# Shaping a minibinder against a Deinococcus effector-binding domain

A tryptophan on a loop offered the largest side chain of the binding site on this target, an effector-binding domain-containing protein from Deinococcus. Around it, helices, strands and loops formed a surface of mixed aromatic, aliphatic and charged residues.

Target sequence, possibly one domain of the protein: MSGSTALIQLQEQPTLSIRGQVRIAILGAAYGERLSALRVYLLQEGIWVTGSPFVRYHTFGEEKADAELGVPLAQAWPGLGEVKAGRLPGGPALVTEHIGAHVELGKAYRRVQQAVTAGGFTPNGPAWEVYKWIDVTHFGGPGREHGFAASEGHTRLVQPLLA

Starting minibinder, 79 residues: SKKEKLEELKKEYEEEVEEAIEDFREYKKRAREEGDDDDDDDGEIDFNSDDGAAAFIKYVPALALAYLEMYIEIMAEEQ

The predicted pose of the binder on its target:
Amino acid sequence: MSGSTALIQLQEQPTLSIRGQVRIAILGAAYGERLSALRVYLLQEGIWVTGSPFVRYHTFGEEKADAELGVPLAQAWPGLGEVKAGRLPGGPALVTEHIGAHVELGKAYRRVQQAVTAGGFTPNGPAWEVYKWIDVTHFGGPGREHGFAASEGHTRLVQPLLA
Amino acid sequence: SKKEKLEELKKEYEEEVEEAIEDFREYKKRAREEGDDDDDDDGEIDFNSDDGAAAFIKYVPALALAYLEMYIEIMAEEQ
Repeated sequence: MSGSTALIQLQEQPTLSIRGQVRIAILGAAYGERLSALRVYLLQEGIWVTGSPFVRYHTFGEEKADAELGVPLAQAWPGLGEVKAGRLPGGPALVTEHIGAHVELGKAYRRVQQAVTAGGFTPNGPAWEVYKWIDVTHFGGPGREHGFAASEGHTRLVQPLLA
Repeated sequence: SKKEKLEELKKEYEEEVEEAIEDFREYKKRAREEGDDDDDDDGEIDFNSDDGAAAFIKYVPALALAYLEMYIEIMAEEQ
């Protein structure tokens, strides 16, 4: 199943997220801070997540990205401050799994684009990445390899489509 | 300390990203010398492309994920 792309039907997904323009030079730090802020809010309010955190790049340029880091919920919940209530779209979507080095994630994007073209599908907004290697409620991960290029994990890529 | 570890991690990430940005700018410079490059019209990058943004697309988002992984390990030590 790893390396294949599946067409599935999604339900609309309530979320809590932090979205905004970020300089790419500090993107990693921004993700850490946003994940921590989400975790604090979830714990304070007793909110349960239904899955792994996600990132959605609304735009990505050579100096800045409009990046959204969030978590899925069983039901809508109001935000506070920078934490905003939102939704991931329901409907048809292409899903592929990336199990391996993070630096190879571009291959997953290529697989999805090839499937979009081959199937004659029309994207319905940006794809999002789901980090199966993160448990937002209990910090812990697969362990760090030495050096940035050795980092790896299971990341699901979801490209929503127009019906 | 966690604060010191996070600061060192941030510095390491910034160095890796700066290197990736320099590689991308060098690629764009060569592309302009050979013709127009549509990838530079507002700096947006197609994640599905392997062309002139390849090092940038492969590296910058991936570096952010690596940072996040190591950030989580550091923060778990507070527990």

The binder met the target with two helices and the loop between them. Helix 1 ran along target residues I24 to G28 and reached E62 and E63. The loop lay against target F60 and Y109, and helix 2 covered target Y31, H102 and the tryptophan, W133.

All structures and outcomes here were computed, and no statement about binding was tested by experiment. Each variant was made from the current lead, the best design up to that point, and compared with it.

## The connecting loop and its flanking helices

The binder mutation F47D scored level with the starting design and was not kept. In the loop, F47 had rested against target Y57, F60 and Y109, whereas aspartate found no lasting partner. The backbone hydrogen bond from binder I45 to target F60 also went, as did the contact of binder I21 with target I24. Meanwhile binder K58 settled against target G106 and Y109, which may have offset these losses.

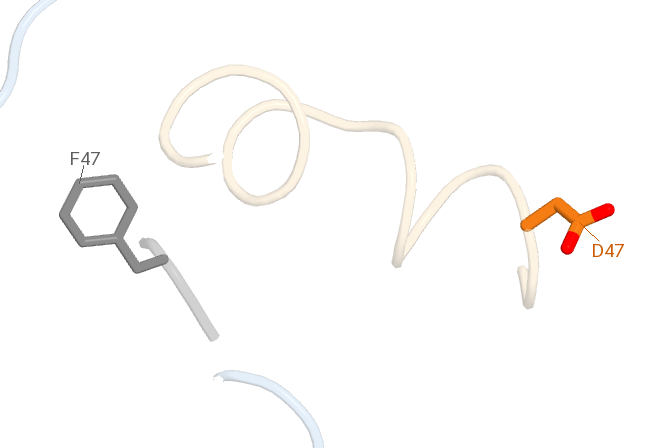
F47D, with the old binder laid onto the new pose, the old side chain gray and the new one orange; target residues are blue in close-ups, but none is near enough to be drawn here. The close-ups each come from a single predicted structure, whose polar contacts are dashed; some don't hold up in repeat predictions, and the text doesn't count them.

A64F, in helix 2, scored far below the starting design and was dropped. The alanine's methyl group had sat against target L27 and Y31. With phenylalanine, the binder could not be placed reliably, so there were no new contacts to interpret. A likely explanation was that the helix lay too close to the target here to admit a ring.

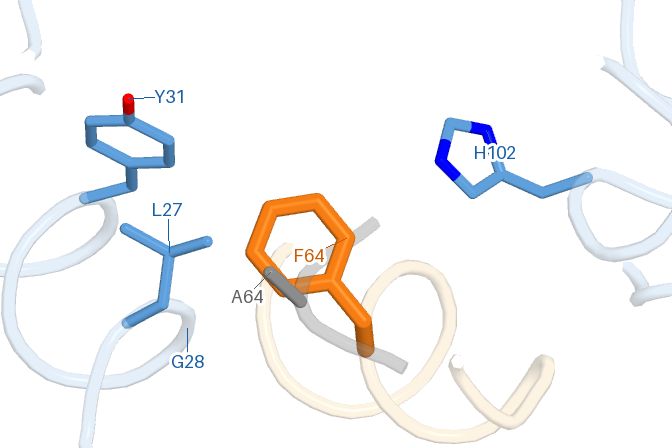
A64F, with target L27, G28, Y31 and H102.

I21S, in helix 1, scored below the starting design, which remained the current lead. Isoleucine had made a hydrophobic contact with target I24, and the serine variant gave no trustworthy model of the complex. A small polar side chain would probably cover I24 poorly. Yet F47D had lost the same contact without penalty, so that loss alone was an incomplete explanation.

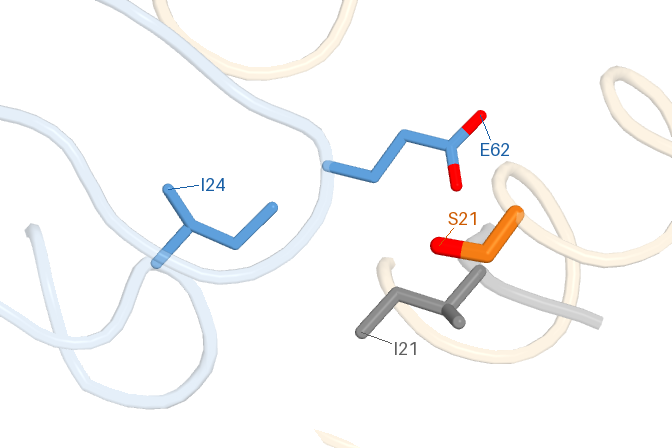
I21S, with target I24 and E62.

With E12G, also in helix 1, the design scored about the same, and the glutamate stayed. Neither residue held a steady contact with the target. Glycine generally destabilizes a helix by giving the unfolded backbone more freedom, but no such cost showed here.

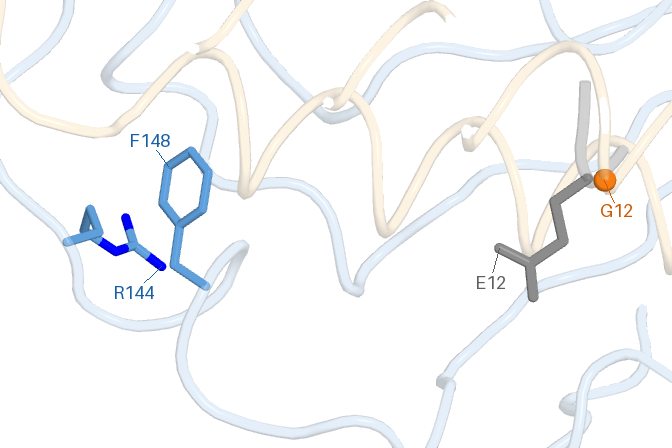
E12G, with target R144 and F148.

## The target's strands and neighboring loops

P61K scored above the starting design and became the current lead. In helix 2, proline had touched only target F60. Lysine kept that contact, lay along target Y57, donated a hydrogen bond to Y109 and formed a salt bridge with E129. Elsewhere, binder K58 gained contact with target G106, and binder D50 stopped packing against target R110.

Lysine appeared to suit this pocket because its hydrocarbon stem could lie against aromatic rings while its charged tip reached an acid. Removing proline, which cannot donate a backbone hydrogen bond, may also have helped the helix.

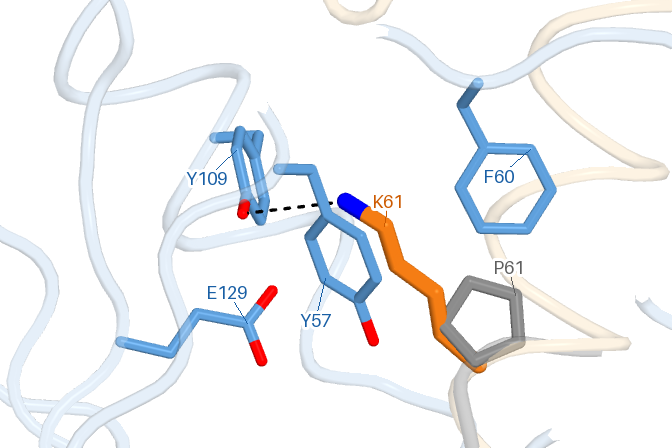
P61K, with target Y57, F60, Y109 and E129.

V17S+K28R, a pair in helix 1, scored above the current lead, and both mutations were carried forward. Valine had simply rested on target A25, while serine did so and also hydrogen-bonded to its backbone. Arginine preserved the lysine's salt bridge with target E62, though not its packing. Binder E18 gained a salt bridge with target R23 and binder L65 gained contact with target W133, while binder V60 left target F60.

A small hydroxyl that satisfies an exposed backbone group was a plausible source of the gain. However, neither mutation was tried alone, so the credit belonged to the pair.

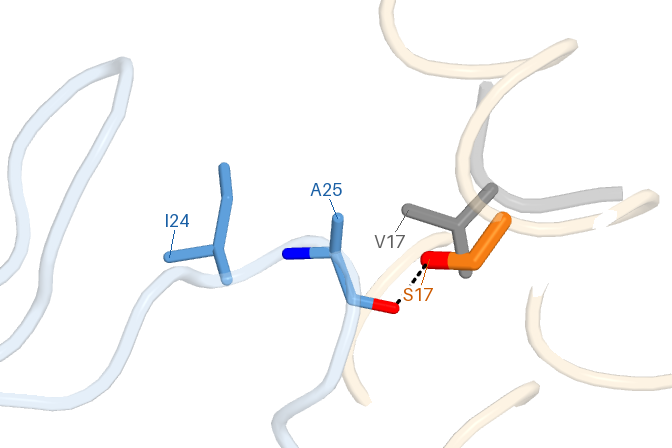
V17S, with target I24 and A25.

## The target helix around G28 and the aromatic surface beside it

Y13W scored far below the current lead and was discarded. From helix 1, the tyrosine had lain against target I26 and G28 and hydrogen-bonded to the backbone of L27 and G28. Tryptophan maintained no contact with the target. Glycine leaves its backbone unusually accessible, and the larger indole, which has no hydroxyl, probably could not reproduce tyrosine's fit there. A close approach of like charges, binder K58 and target R110, also disappeared without rescuing the variant.

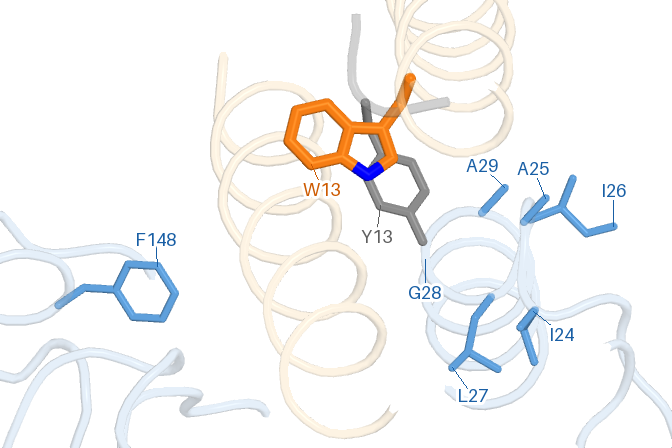
Y13W, with target I24 through A29 and F148.

L9M+L65E also scored far below the current lead, and neither mutation was kept. Position 9, in helix 1, had no regular target partner before or after. In helix 2, L65 had nestled among target H102, Y131 and W133. Glutamate still touched H102 and Y131 and formed a hydrogen bond to H102, but it lost W133 and came close to target E129.

Placing a carboxylate among rings and beside another acid probably cost more than the hydrogen bond returned. The contacts thus pointed toward L65E, although its effect was not isolated.

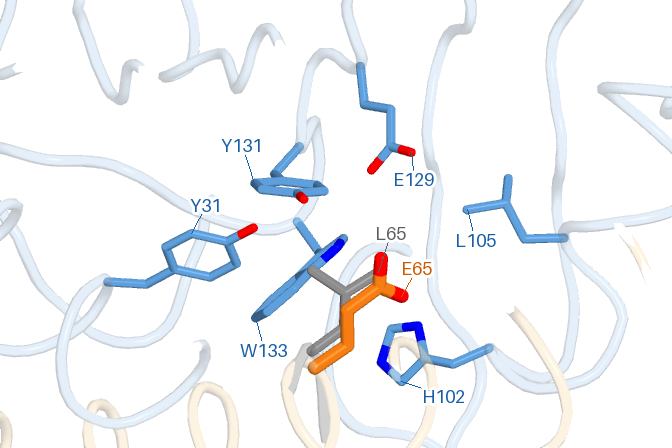
L65E, with target Y31, H102, L105, E129, Y131 and W133.

The pair R25N+A64I scored far below the current lead and was set aside. In helix 1, R25 had formed a salt bridge with target E63, whereas the shorter, neutral asparagine only grazed E62. In helix 2, isoleucine kept the alanine's contacts with target L27 and Y31 and added G28. Binder F56 also lost touch with target I24. Crowding at position 64 would have agreed with A64F, but the missing salt bridge could have contributed as well.

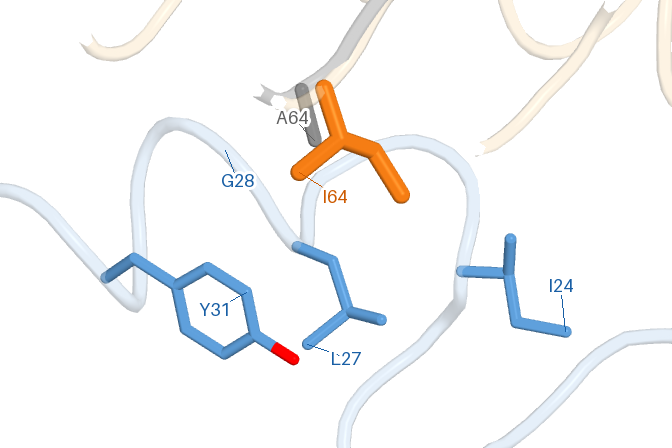
A64I, with target I24, L27, G28 and Y31.

I72V, late in helix 2, scored on a par with the current lead, so isoleucine was retained. It had bridged target L35 and I134, while valine, one carbon smaller, reached only I134. Binder A64 also lost contact with target Y31. This end of the hydrophobic surface seemed to tolerate a modest reduction in size.

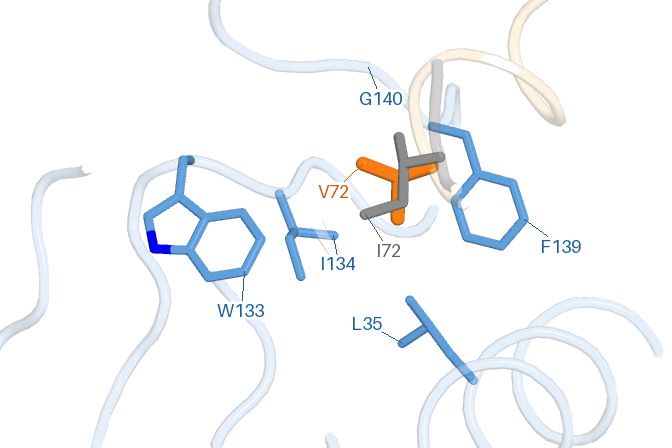
I72V, with target L35, W133, I134, F139 and G140.

With Y13L, the design scored far below the current lead, and tyrosine stayed. Leucine still packed against target I26 and G28 and even added A29, but it could not make the hydrogen bonds to the backbone of L27 and G28. Together with Y13W, this suggested that neither hydrophobic contact nor aromatic character was enough. The site appeared to need a ring of the right size carrying a well-placed hydroxyl.

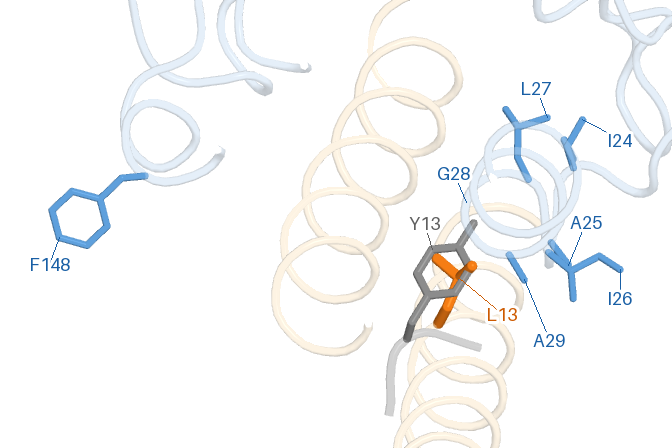
Y13L, with target I24 through A29 and F148.

## The target helices bearing R110 and Y31

N48S, in the binder's loop, scored above the current lead and replaced it. Asparagine had leaned on target Q113. Serine instead sat against Y109 and R110, and its backbone formed a hydrogen bond with R110. Binder E44 gained contact with target T59, while binder F56 and L65 lost target I24 and W133, respectively. Because the new bond came from the main chain, the smaller side chain may have helped by letting the loop settle differently.

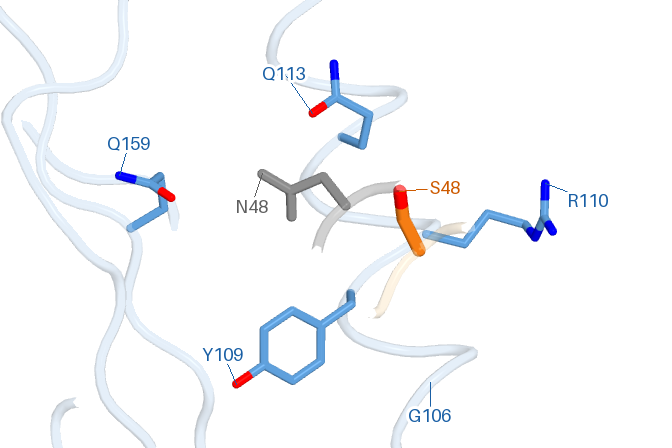
N48S, with target G106, Y109, R110, Q113 and Q159.

E14R+A64V scored below this new lead and was not adopted. In helix 1, E14 had touched target I26, whereas arginine brought a positive charge near target R23. The salt bridges from binder E18 to target R23 and from binder K10 to target E33 disappeared. Binder Y13 also shifted, trading its hydrogen bond to the backbone of target L27 for one to I24.

At position 64, valine touched target G28 and Y31 in addition to the alanine's L27. Charge repulsion, crowding or both could have explained the decline.

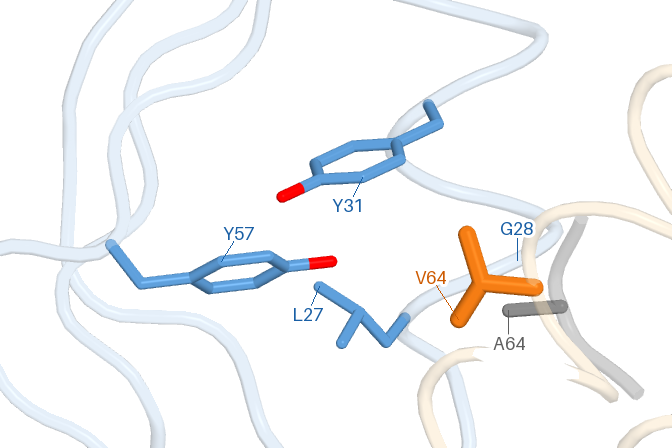
A64V, with target L27, G28, Y31 and Y57.

L68V scored level with the current lead and was not carried forward. In helix 2, valine preserved the leucine's contacts with target Y31 and W133 and added G28. Binder L65 regained target W133, while binder S17 stopped packing against target A25. Either aliphatic side chain seemed able to cover these rings.

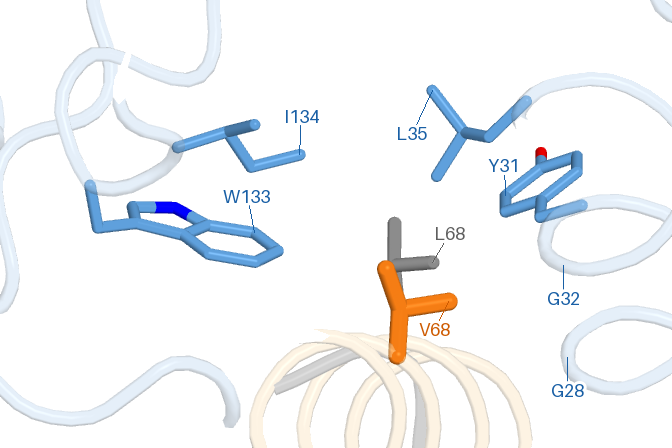
L68V, with target G28, Y31, G32, L35, W133 and I134.

E18A, in helix 1, scored much like the current lead, which stayed unchanged. Glutamate had paired with target R23 and touched A25, and alanine did neither. Packing of binder E14 on target I26 and of binder S17 on target A25 went too. The contacts did not explain the tie, though salt bridges near solvent often contribute little and alanine favors a helix.

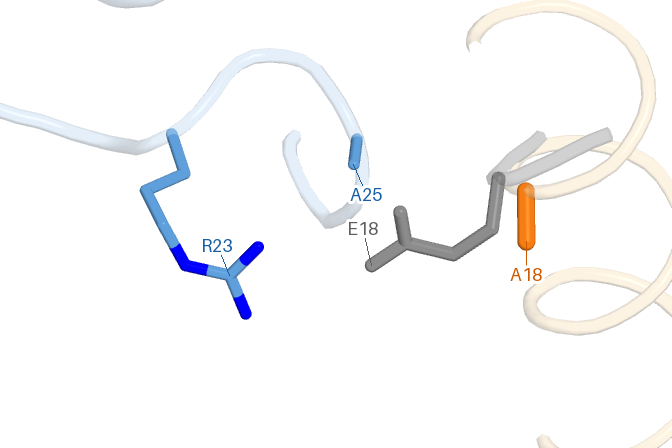
E18A, with target R23 and A25.

K58H, in helix 2, scored about even with the current lead and was not kept. Lysine had only brushed target G106, while histidine packed against both G106 and Y109. In the binder's loop, I45 moved its packing from target F60 to E62, F47 gained target Y57, and S48 gained target Q113. However, target R110 lost its hydrogen bond with binder S48 and its salt bridge with binder D50. Added packing and lost polar contacts may have cancelled out.

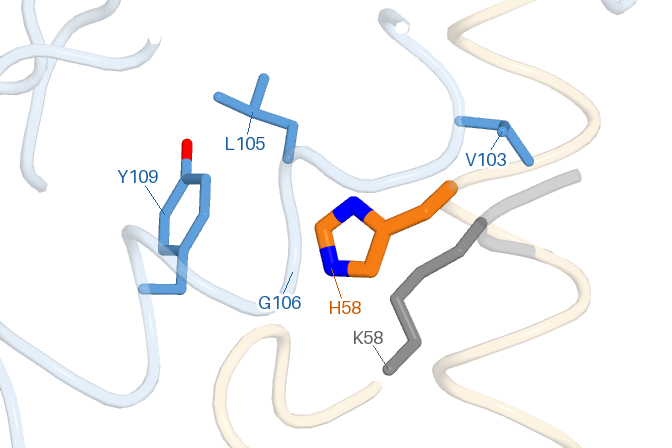
K58H, with target V103, L105, G106 and Y109.

## The interface as a whole

The best design carried V17S+K28R+N48S+P61K. It scored far above the starting design, and its interface was predicted with confidence.

Final sequence: SKKEKLEELKKEYEEESEEAIEDFREYRKRAREEGDDDDDDDGEIDFSSDDGAAAFIKYVKALALAYLEMYIEIMAEEQ

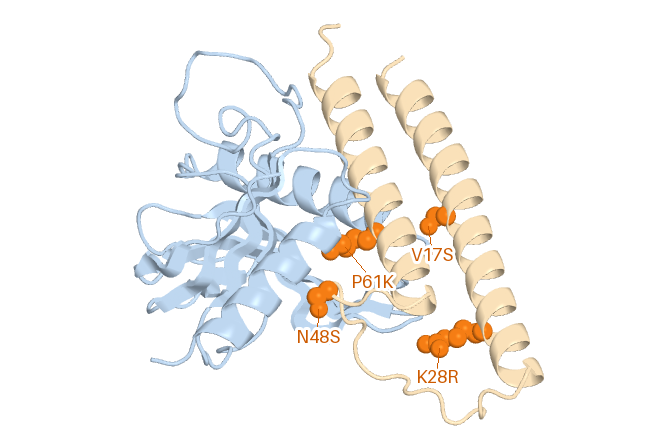
The final complex, with the target pale blue, the binder pale orange and the side chains that differ from the start as orange spheres.

In binder helix 1, the predictions favored tyrosine at position 13, hydrogen-bonded to the target backbone at L27 and G28, and isoleucine over serine at 21. They also favored the combination of serine at 17, against target A25, and arginine at 28, paired with target E62. In the loop, they preferred a small serine at 48, beside target Y109 and R110.

In binder helix 2, the predictions favored lysine at 61, reaching past target Y57 and F60 to E129. The best design kept a small alanine at 64 and hydrophobic residues at 65, 68 and 72, with valine tolerated at either of the last two. Binder positions 12, 18, 47 and 58 each accepted the one substitution tried.

The clearest things to avoid were replacing binder Y13 and putting a bulky side chain at 64. On the less direct evidence of paired mutations, the predictions also disfavored an acid at 65 near target E129, a base at 14 near target R23, and loss of the salt bridge from binder R25 to target E63.